# An antibody Fv against ribonuclease UK114

Our target is ribonuclease UK114: MSGEVKREVFVETAPKPVGPYSQAVESGCFMFVSGQIPINPETGALEEGGFKESAKRALDNLKAIVEGAGYSMDDIVKVTVYITDISRFSEFNEVYREYFNRPYPARAVVGVAALPLGAPLEVEAVLYTCRRK

Our starting Fv, with heavy chain (HC) and light chain (LC) each numbered sequentially: VH: EVQLVQSGAEVKKPGASVKVSCKASGYTFKSFAIHWVRQAPGQGLEWIGYITPSSGRATYRRKFQGRVTMTADTSTSTVYMELSSLRSEDTAVYYCARVVLPFSVHKDAYWGQGTLVTVSS VL: DVQVTQSPSSLSASVGDRVTITCRSSQSSDNFFVLKSFSWYLHKPGKAPQLLIYEASKRASGVPDRFSGSGSGTDFTLTISSLQPEDFATYYCQQQDNNRLTFGQGTKVEIK

The two are predicted to dock like this:
């Protein structure tokens, strides 16, 4: 551990930050991933289609950052999900289960009034990054 | 080197259809939407719509809804724009383009060379 | 929905002149994260449009320093500080909103 208490993570395959934030920050044995809304990288706009398509896009953006940083979705220890329509939680779960293996990360799901660009959901994560060898 | 290479000039009669191709190279075809823009003689640039090659879904300007169809062939990295029920007002140079994307490190634009479509009786 | 008004429609200028072109949008480009999704293009007959400015003020690769862009919200300006012979062309502004493009009507810059 040098004098650096945090290191910026950036991957080209996930939406680029457009404000004073990083895609993710690594510090010690942890990586903190900024909330991902379902921006489609082909268009720079929110994913079209239904809620499940949006959930898949948000999780794909998260996965792109995690894997582009050299880690695995299995290294995620905490997920926080923000949803503007909490009644769609079961639809979210159907998509979510495809991205994780046991043991699952700790998770919170929170209903919120609004998200940036009118997004239907946002996903953030914390990873434990200190693997043996 | 990113390139968009379009099919050659076409002469059509009113009521016919035209299909213009745009072959992409030098980048990951499925990673960027392709827009179509035209310029009629003496007029400005007019946006027609775009297609997302990964899904094959297209979005059209309302003016063209019902007359335009865009498709993508991922095996040849080629997009197509077909305009039907042609009128003399459709005489224009048609361009395909990959434009600057929000939320992307790719801050360049690339345009095809243009395809002249002439509609005359 | 989005409308972009460009002015002037044409102008006559001499080599060395400072040229200013403006665009006004009916809708702000500063909405949420999509900051200043506003571009300027140069277009000559027989050529494809050429990107000059993106994100309102950033020069595209290979574009000379004499081209500069400014503005935010609904009002945007392209400035050519010292017009060169190759700059006689038609200029277009372009706003991008939800991946839909809107071009200004164009400004033809002619030699005096």
């Amino acid at each position: 551990m040098s004098g650096e208490v945090k290191r910026e993570v950036f991957v080209e395959t996930a939406p680029k930050p457009v404000g004073p934030y990083s895609q993710a920050v690594e510090s010690g044995c942890f990586m903190f991933v900024s909330g991902q809304i379902p921006i489609n990288p082909e268009t720079g706009a929110l994913e079209e289609g239904g809620f499940k398509e949006s959930a898949k896009r948000a999780l794909d953006n998260l996965k792109a950052i995690v894997e582009g940083a050299g880690y695995s979705m299995d290294d995620i220890v905490k997920v926080t999900v923000y949803i503007t329509d909490i009644s769609r939680f079961s639809e979210f779960n159907e998509v979510y289960r495809e991205y994780f293996n046991r043991p699952y990360p700790a998770r919170a799901v929170v209903g919120v009034a609004a998200l940036p660009l009118g997004a239907p959901l946002e996903v953030e994560a914390v990873l434990y990054t200190c693997r043996r060898k | 080197e990113v390139q968009l290479v379009q099919s050659g000039a076409e002469v059509k009669k009113p009521g016919a259809s035209v299909k213009v191709s745009c072959k992409a190279s030098g980048y990951t075809f499925k990673s960027f939407a392709i827009h179509w823009v035209r310029q009629a003689p003496g007029q400005g640039l007019e946006w027609i719509g775009y297609i997302t090659p990964s899904s094959g879904r297209a979005t059209y300007r309302r003016k063209f809804q019902g007359r335009v169809t865009m498709t993508a062939d991922t095996s040849t990295s080629t997009v197509y724009m077909e305009l039907s029920s042609l009128r003399s007002e459709d005489t224009a140079v048609y361009y395909c383009a990959r434009v600057v994307l929000p939320f992307s490190v790719h801050k360049d634009a690339y345009w095809g060379q243009g395809t002249l479509v002439t509609v005359s009786s | 929905d989005v409308q972009v008004t460009q002015s002037p429609s044409s102008l006559s200028a001499s080599v060395g002149d400072r040229v200013t072109i403006t665009c006004r949008s009916s809708q702000s480009s500063d909405n949420f994260f999509v900051l200043k999704s506003f571009s300027w293009y140069l277009h000559k007959p027989g050529k494809a449009p050429q990107l000059l400015i993106y994100e309102a003020s950033k020069r595209a690769s290979g574009v000379p320093d004499r081209f500069s862009g400014s503005g935010s919200g609904t009002d945007f300006t392209l400035t050519i500080s010292s017009l060169q012979p190759e700059d006689f062309a038609t200029y277009y502004c372009q706003q991008q909103d939800n991946n839909r493009l809107t071009f200004g009507q164009g400004t033809k810059v002619e030699i005096k």

All structures and effects on binding here are computed rather than measured, so they may be mistaken.

## The light chain's third loop

We begin with LC Asn98Ser, and predicted affinity decreases sharply. In the parent, our best design at any given point, this CDR-L3 asparagine only grazes target Ala45 and Leu46. With serine, the complex cannot be modelled reliably. Such faint contacts hardly explain the loss, so perhaps the asparagine helps shape its loop.

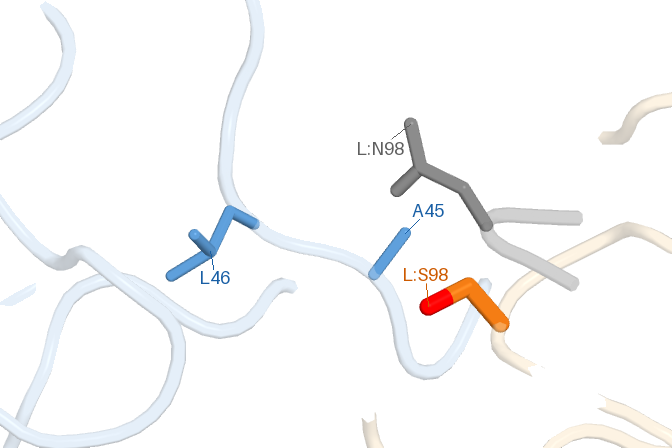
LC Asn98Ser beside target Ala45 and Leu46, with the old side chain gray, the new one orange and target residues blue. Only one of the repeated predictions is pictured each time, with dashes for its possible hydrogen bonds; only those that persist from model to model count as bonds in the text.

Next door, LC Asn99His brings a large decrease in predicted affinity. The asparagine rests against target Thr43, while the histidine candidate has no dependable placement. A rigid ring may be too bulky where a small amide fits.

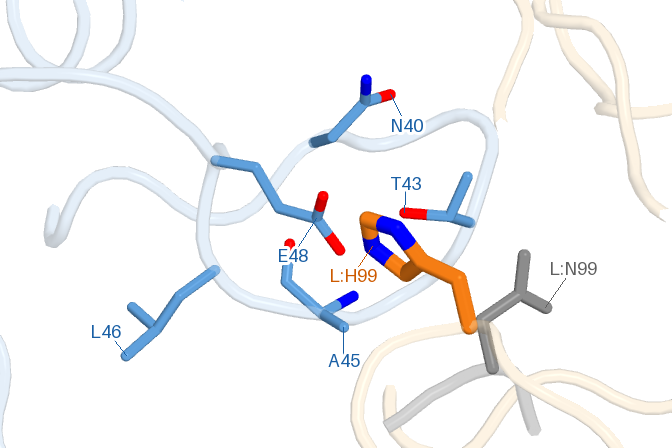
LC Asn99His with target Asn40, Thr43, Ala45, Leu46 and Glu48.

## The light chain's first loop

Now take LC Phe32Val, in CDR-L1. Predicted affinity decreases steeply. The phenylalanine has no lasting contact with the target in the parent, and the candidate's binding geometry is uncertain, so contacts give us no answer. The ring might support the loop in a way that a short, branched valine cannot.

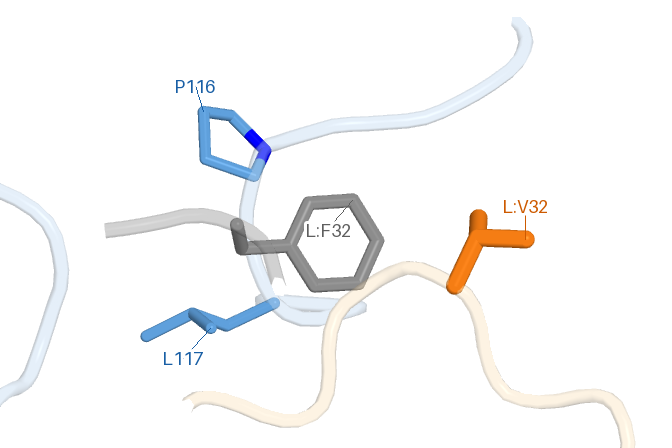
LC Phe32Val, overlaid on the parent's pose, near target Pro116 and Leu117.

With LC Asn31Asp, predicted affinity again decreases greatly. This asparagine also lacks a steady target partner, and we get no trustworthy complex with aspartate. Because the two are nearly the same size, we might suspect the added negative charge or the lost hydrogen-bond donor.

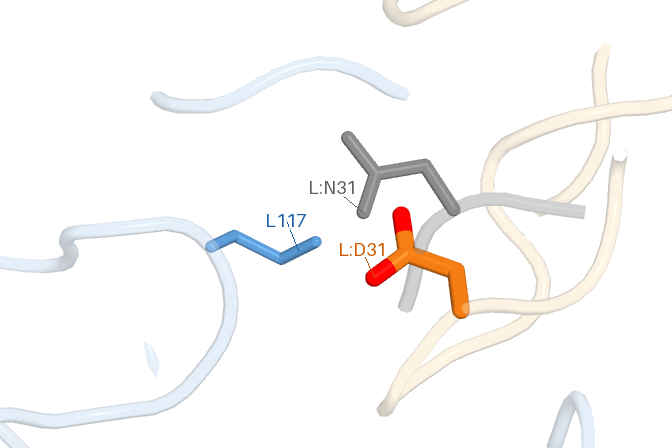
LC Asn31Asp near target Leu117.

The candidate carrying LC Leu35Tyr shows a decrease in predicted affinity, though a less severe one. The leucine makes no consistent target contact in the parent, and how the tyrosine version docks is unclear. Possibly the loop has trouble accommodating a larger ring with a polar tip.

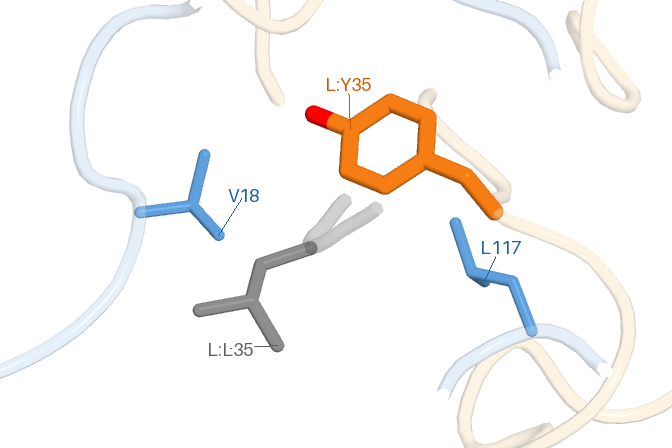
LC Leu35Tyr, overlaid on the parent's pose, with target Val18 and Leu117.

## The heavy chain's second loop

We cross to CDR-H2 for HC Ser54Tyr, where predicted affinity decreases markedly. The serine forms a hydrogen bond with target Glu42, and with tyrosine no convincing arrangement emerges. Both side chains carry a hydroxyl, but tyrosine holds it much farther from the backbone, probably too far to preserve that bond.

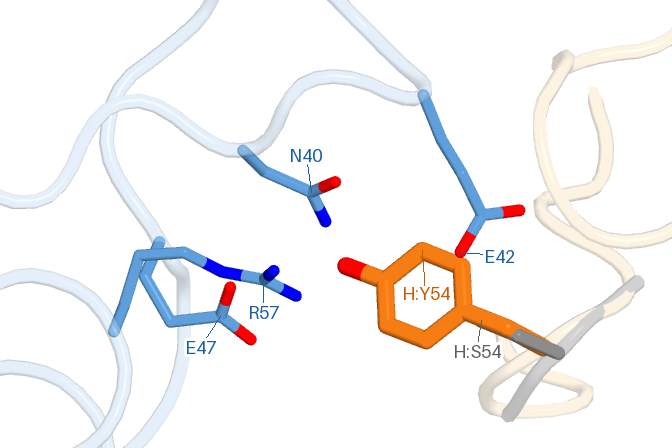
HC Ser54Tyr, overlaid on the parent's pose, with target Asn40, Glu42, Glu47 and Arg57.

## Around target Pro116 and Leu117

Back in CDR-L1, LC Phe33Val decreases predicted affinity by a wide margin. The phenylalanine lies against target Pro116 and Leu117, a nonpolar surface suited to a broad ring. We cannot place the valine candidate with confidence, but valine is also hydrophobic, which suggests that reach and shape matter. Our parent is still the starting design.

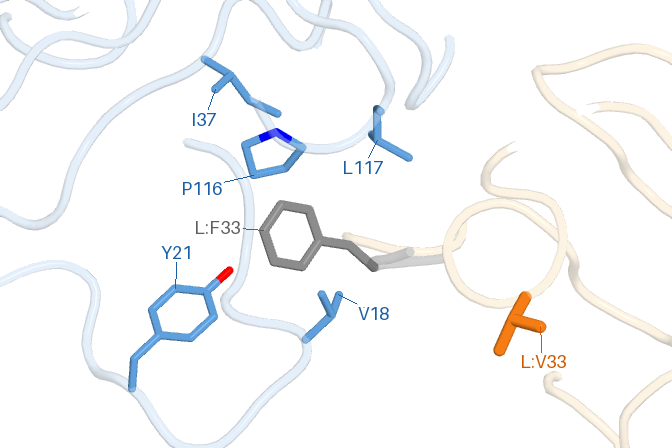
LC Phe33Val, overlaid on the parent's pose, with target Val18, Tyr21, Ile37, Pro116 and Leu117.

One position along comes LC Val34Asn, and predicted affinity increases. The valine just brushes target Leu117, and the asparagine has no steady target contact at all. Look instead at the neighbours: LC Asn31 now meets target Leu117, and LC Phe32 meets target Pro116. Asparagine tolerates backbone shapes that valine resists, so it may let the loop settle against the target. This candidate becomes the parent.

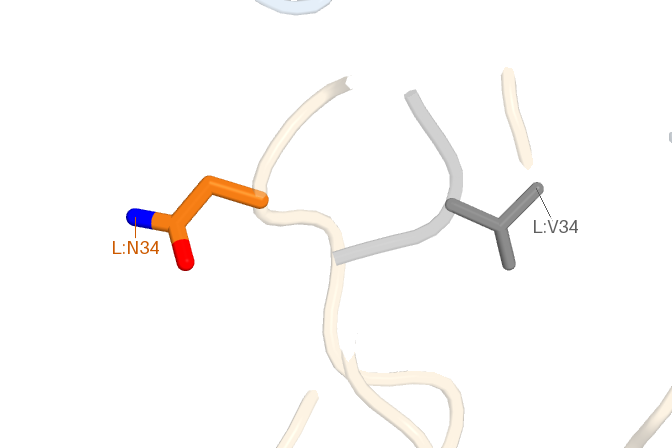
LC Val34Asn, with the old binder overlaid on the new pose and no target residue close enough to draw.

## The heavy chain's third loop

For HC Ser104Arg, in CDR-H3, we see an increase in predicted affinity. Serine only skims target Lys16. Arginine lies against target Pro41 and hydrogen-bonds to its backbone. The gain plausibly comes from a long side chain that can both cover the proline and donate to a carbonyl oxygen. We carry this edit forward alongside LC Val34Asn.

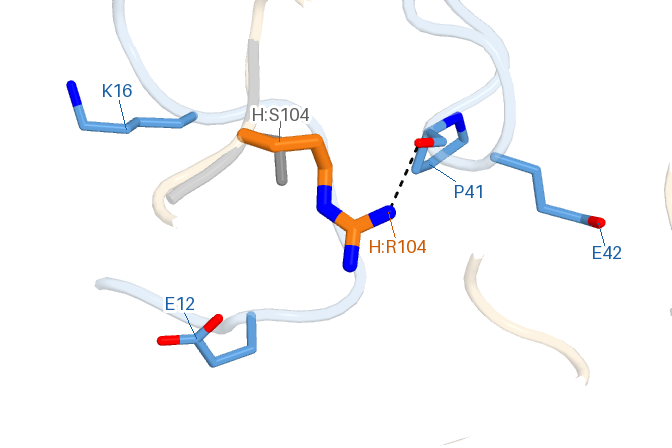
HC Ser104Arg with target Glu12, Lys16, Pro41 and Glu42.

## Along CDR-L1

Our next candidate is LC Lys36Leu, whose predicted affinity decreases. Lysine has no regular target partner, whereas leucine touches target Val18, as LC Phe32 now does too. But LC Phe32 leaves target Pro116, LC Asn31 leaves target Leu117, and HC Phe103 loses target Gly44. The new hydrophobic contact seems to come at the price of a poorer fit elsewhere, and the lysine stays.

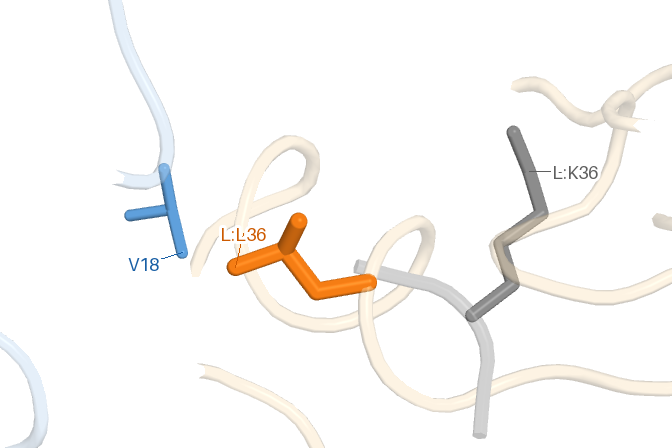
LC Lys36Leu beside target Val18.

What about LC Asn34Val, which restores the original residue? Predicted affinity decreases. Neither side chain holds a steady target contact here, yet with valine LC Asn31 loses target Leu117 and LC Leu35 loses target Val18. So asparagine is favored with or without HC Arg104, apparently through its effect on the surrounding loop, and we keep it.

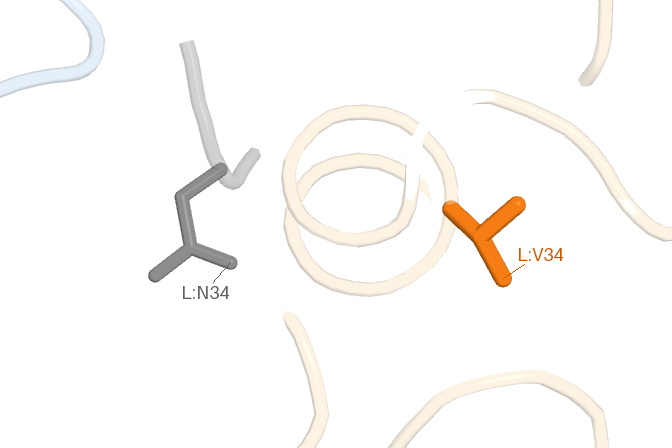
LC Asn34Val, with the old binder overlaid on the new pose and no target residue within drawing range.

With LC Ser37Met, predicted affinity increases. Neither serine nor methionine engages the target consistently, so the contacts leave this result unexplained. Methionine might fill space within the antibody and steady the loop, but that is conjecture. The edit joins the parent.

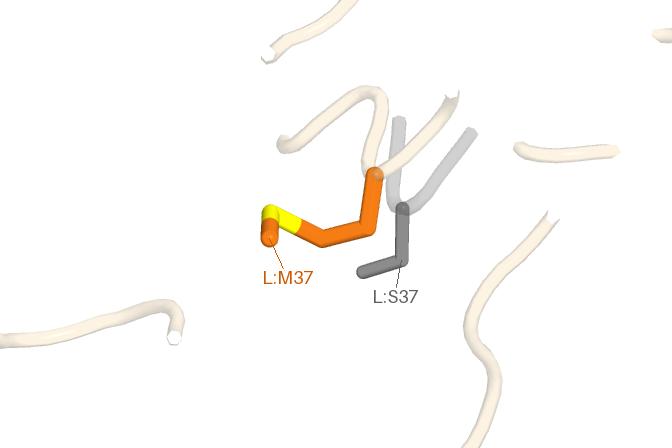
LC Ser37Met, with no target residue near enough to show.

## Around target Glu42 and Thr43

Turning to HC Thr52Glu, we find predicted affinity essentially unchanged. Threonine sits against target Glu42. Glutamate forms a hydrogen bond with target Asn40 and touches target Thr43, but it also brings a negative charge close to that of target Glu42. The new contacts and the repulsion may roughly cancel. The parent keeps its threonine.

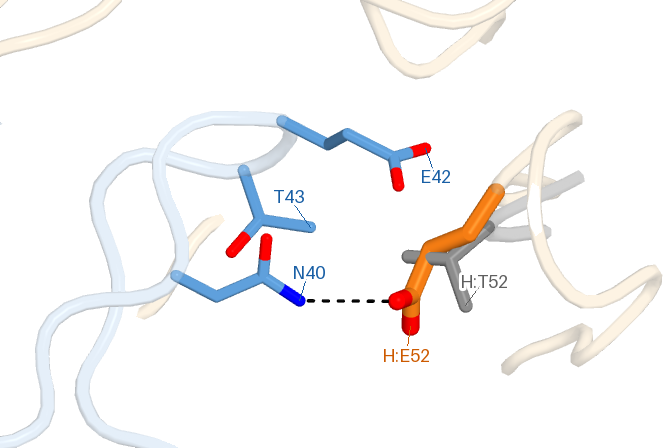
HC Thr52Glu with target Asn40, Glu42 and Thr43.

In CDR-H3, HC Leu101Glu produces a large decrease in predicted affinity. The leucine presses against target Thr43, and the glutamate candidate yields no reliable complex. A likely reason is that we trade nonpolar packing for a charge that is costly to bury, next to an already acidic part of the target.

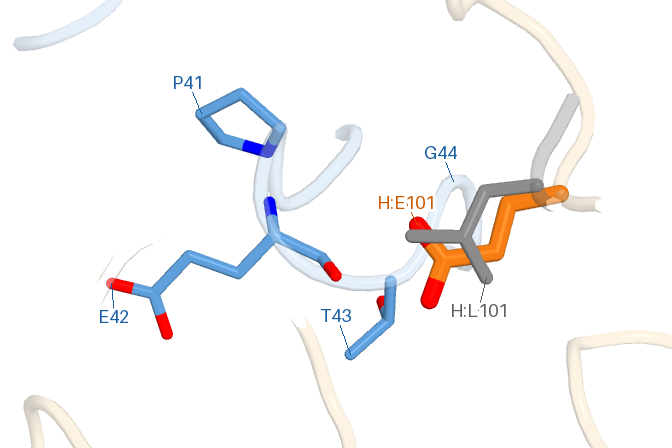
HC Leu101Glu with target Pro41, Glu42, Thr43 and Gly44.

Then consider HC Thr52Tyr: predicted affinity decreases sharply. Threonine's contact with target Glu42 gives way to a complex too uncertain to interpret. Since the longer, flexible glutamate is tolerated here, the difficulty is probably the rigid bulk of the ring.

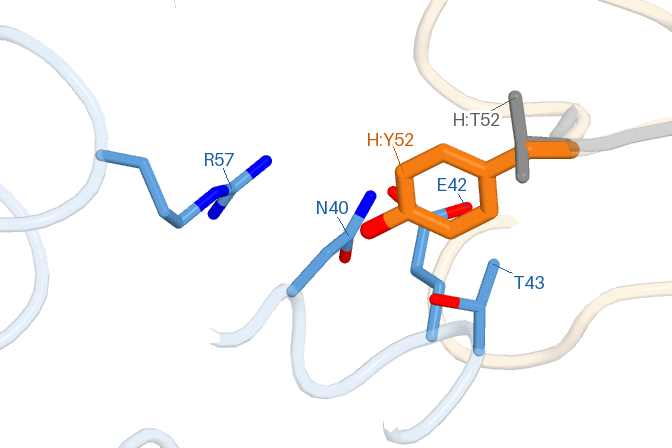
HC Thr52Tyr, overlaid on the parent's pose, with target Asn40, Glu42, Thr43 and Arg57.

## The whole interface

The highest-ranked design combines LC Val34Asn, HC Ser104Arg and LC Ser37Met. Its predicted affinity is far above that of the starting design, and its interface is modelled with confidence.

Here is its sequence: VH: EVQLVQSGAEVKKPGASVKVSCKASGYTFKSFAIHWVRQAPGQGLEWIGYITPSSGRATYRRKFQGRVTMTADTSTSTVYMELSSLRSEDTAVYYCARVVLPFRVHKDAYWGQGTLVTVSS VL: DVQVTQSPSSLSASVGDRVTITCRSSQSSDNFFNLKMFSWYLHKPGKAPQLLIYEASKRASGVPDRFSGSGSGTDFTLTISSLQPEDFATYYCQQQDNNRLTFGQGTKVEIK

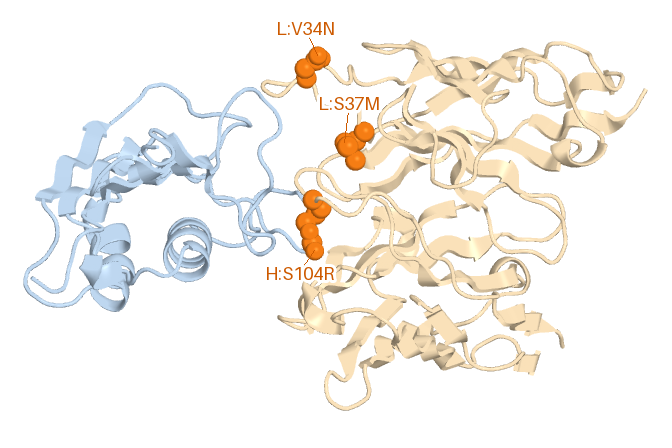
The whole final complex, with the target pale blue, the binder pale orange and side chains that differ from the start as orange spheres.

So what does this target want from a binder? Along its loop from Pro41 to Glu48, the predictions favor hydrogen-bond donors and close-fitting side chains. Target Glu42 takes compact HC Thr52 and Ser54, plus a backbone hydrogen bond with HC Ala33. Target Thr43 takes nonpolar HC Leu101 and the small amide of LC Asn99, while target Pro41 suits the long reach of HC Arg104. HC Tyr50 and Thr59, both untested, hydrogen-bond to target Glu48.

On the nonpolar surface around target Val18, Pro116 and Leu117, the modelled interface rests on aromatic rings: LC Phe32, LC Phe33 and the untested HC Phe103. Around the light chain's rings, the predictions favor LC Asn31, Asn34, Leu35, Lys36 and Met37, several of which seem to act indirectly, as may LC Asn98 in CDR-L3.

The predictions argue against shrinking those light-chain phenylalanines, putting rings at HC 52, HC 54, LC 35 or LC 99, and adding negative charge at HC 101 or LC 31. They favor a new contact when the neighbouring ones survive it.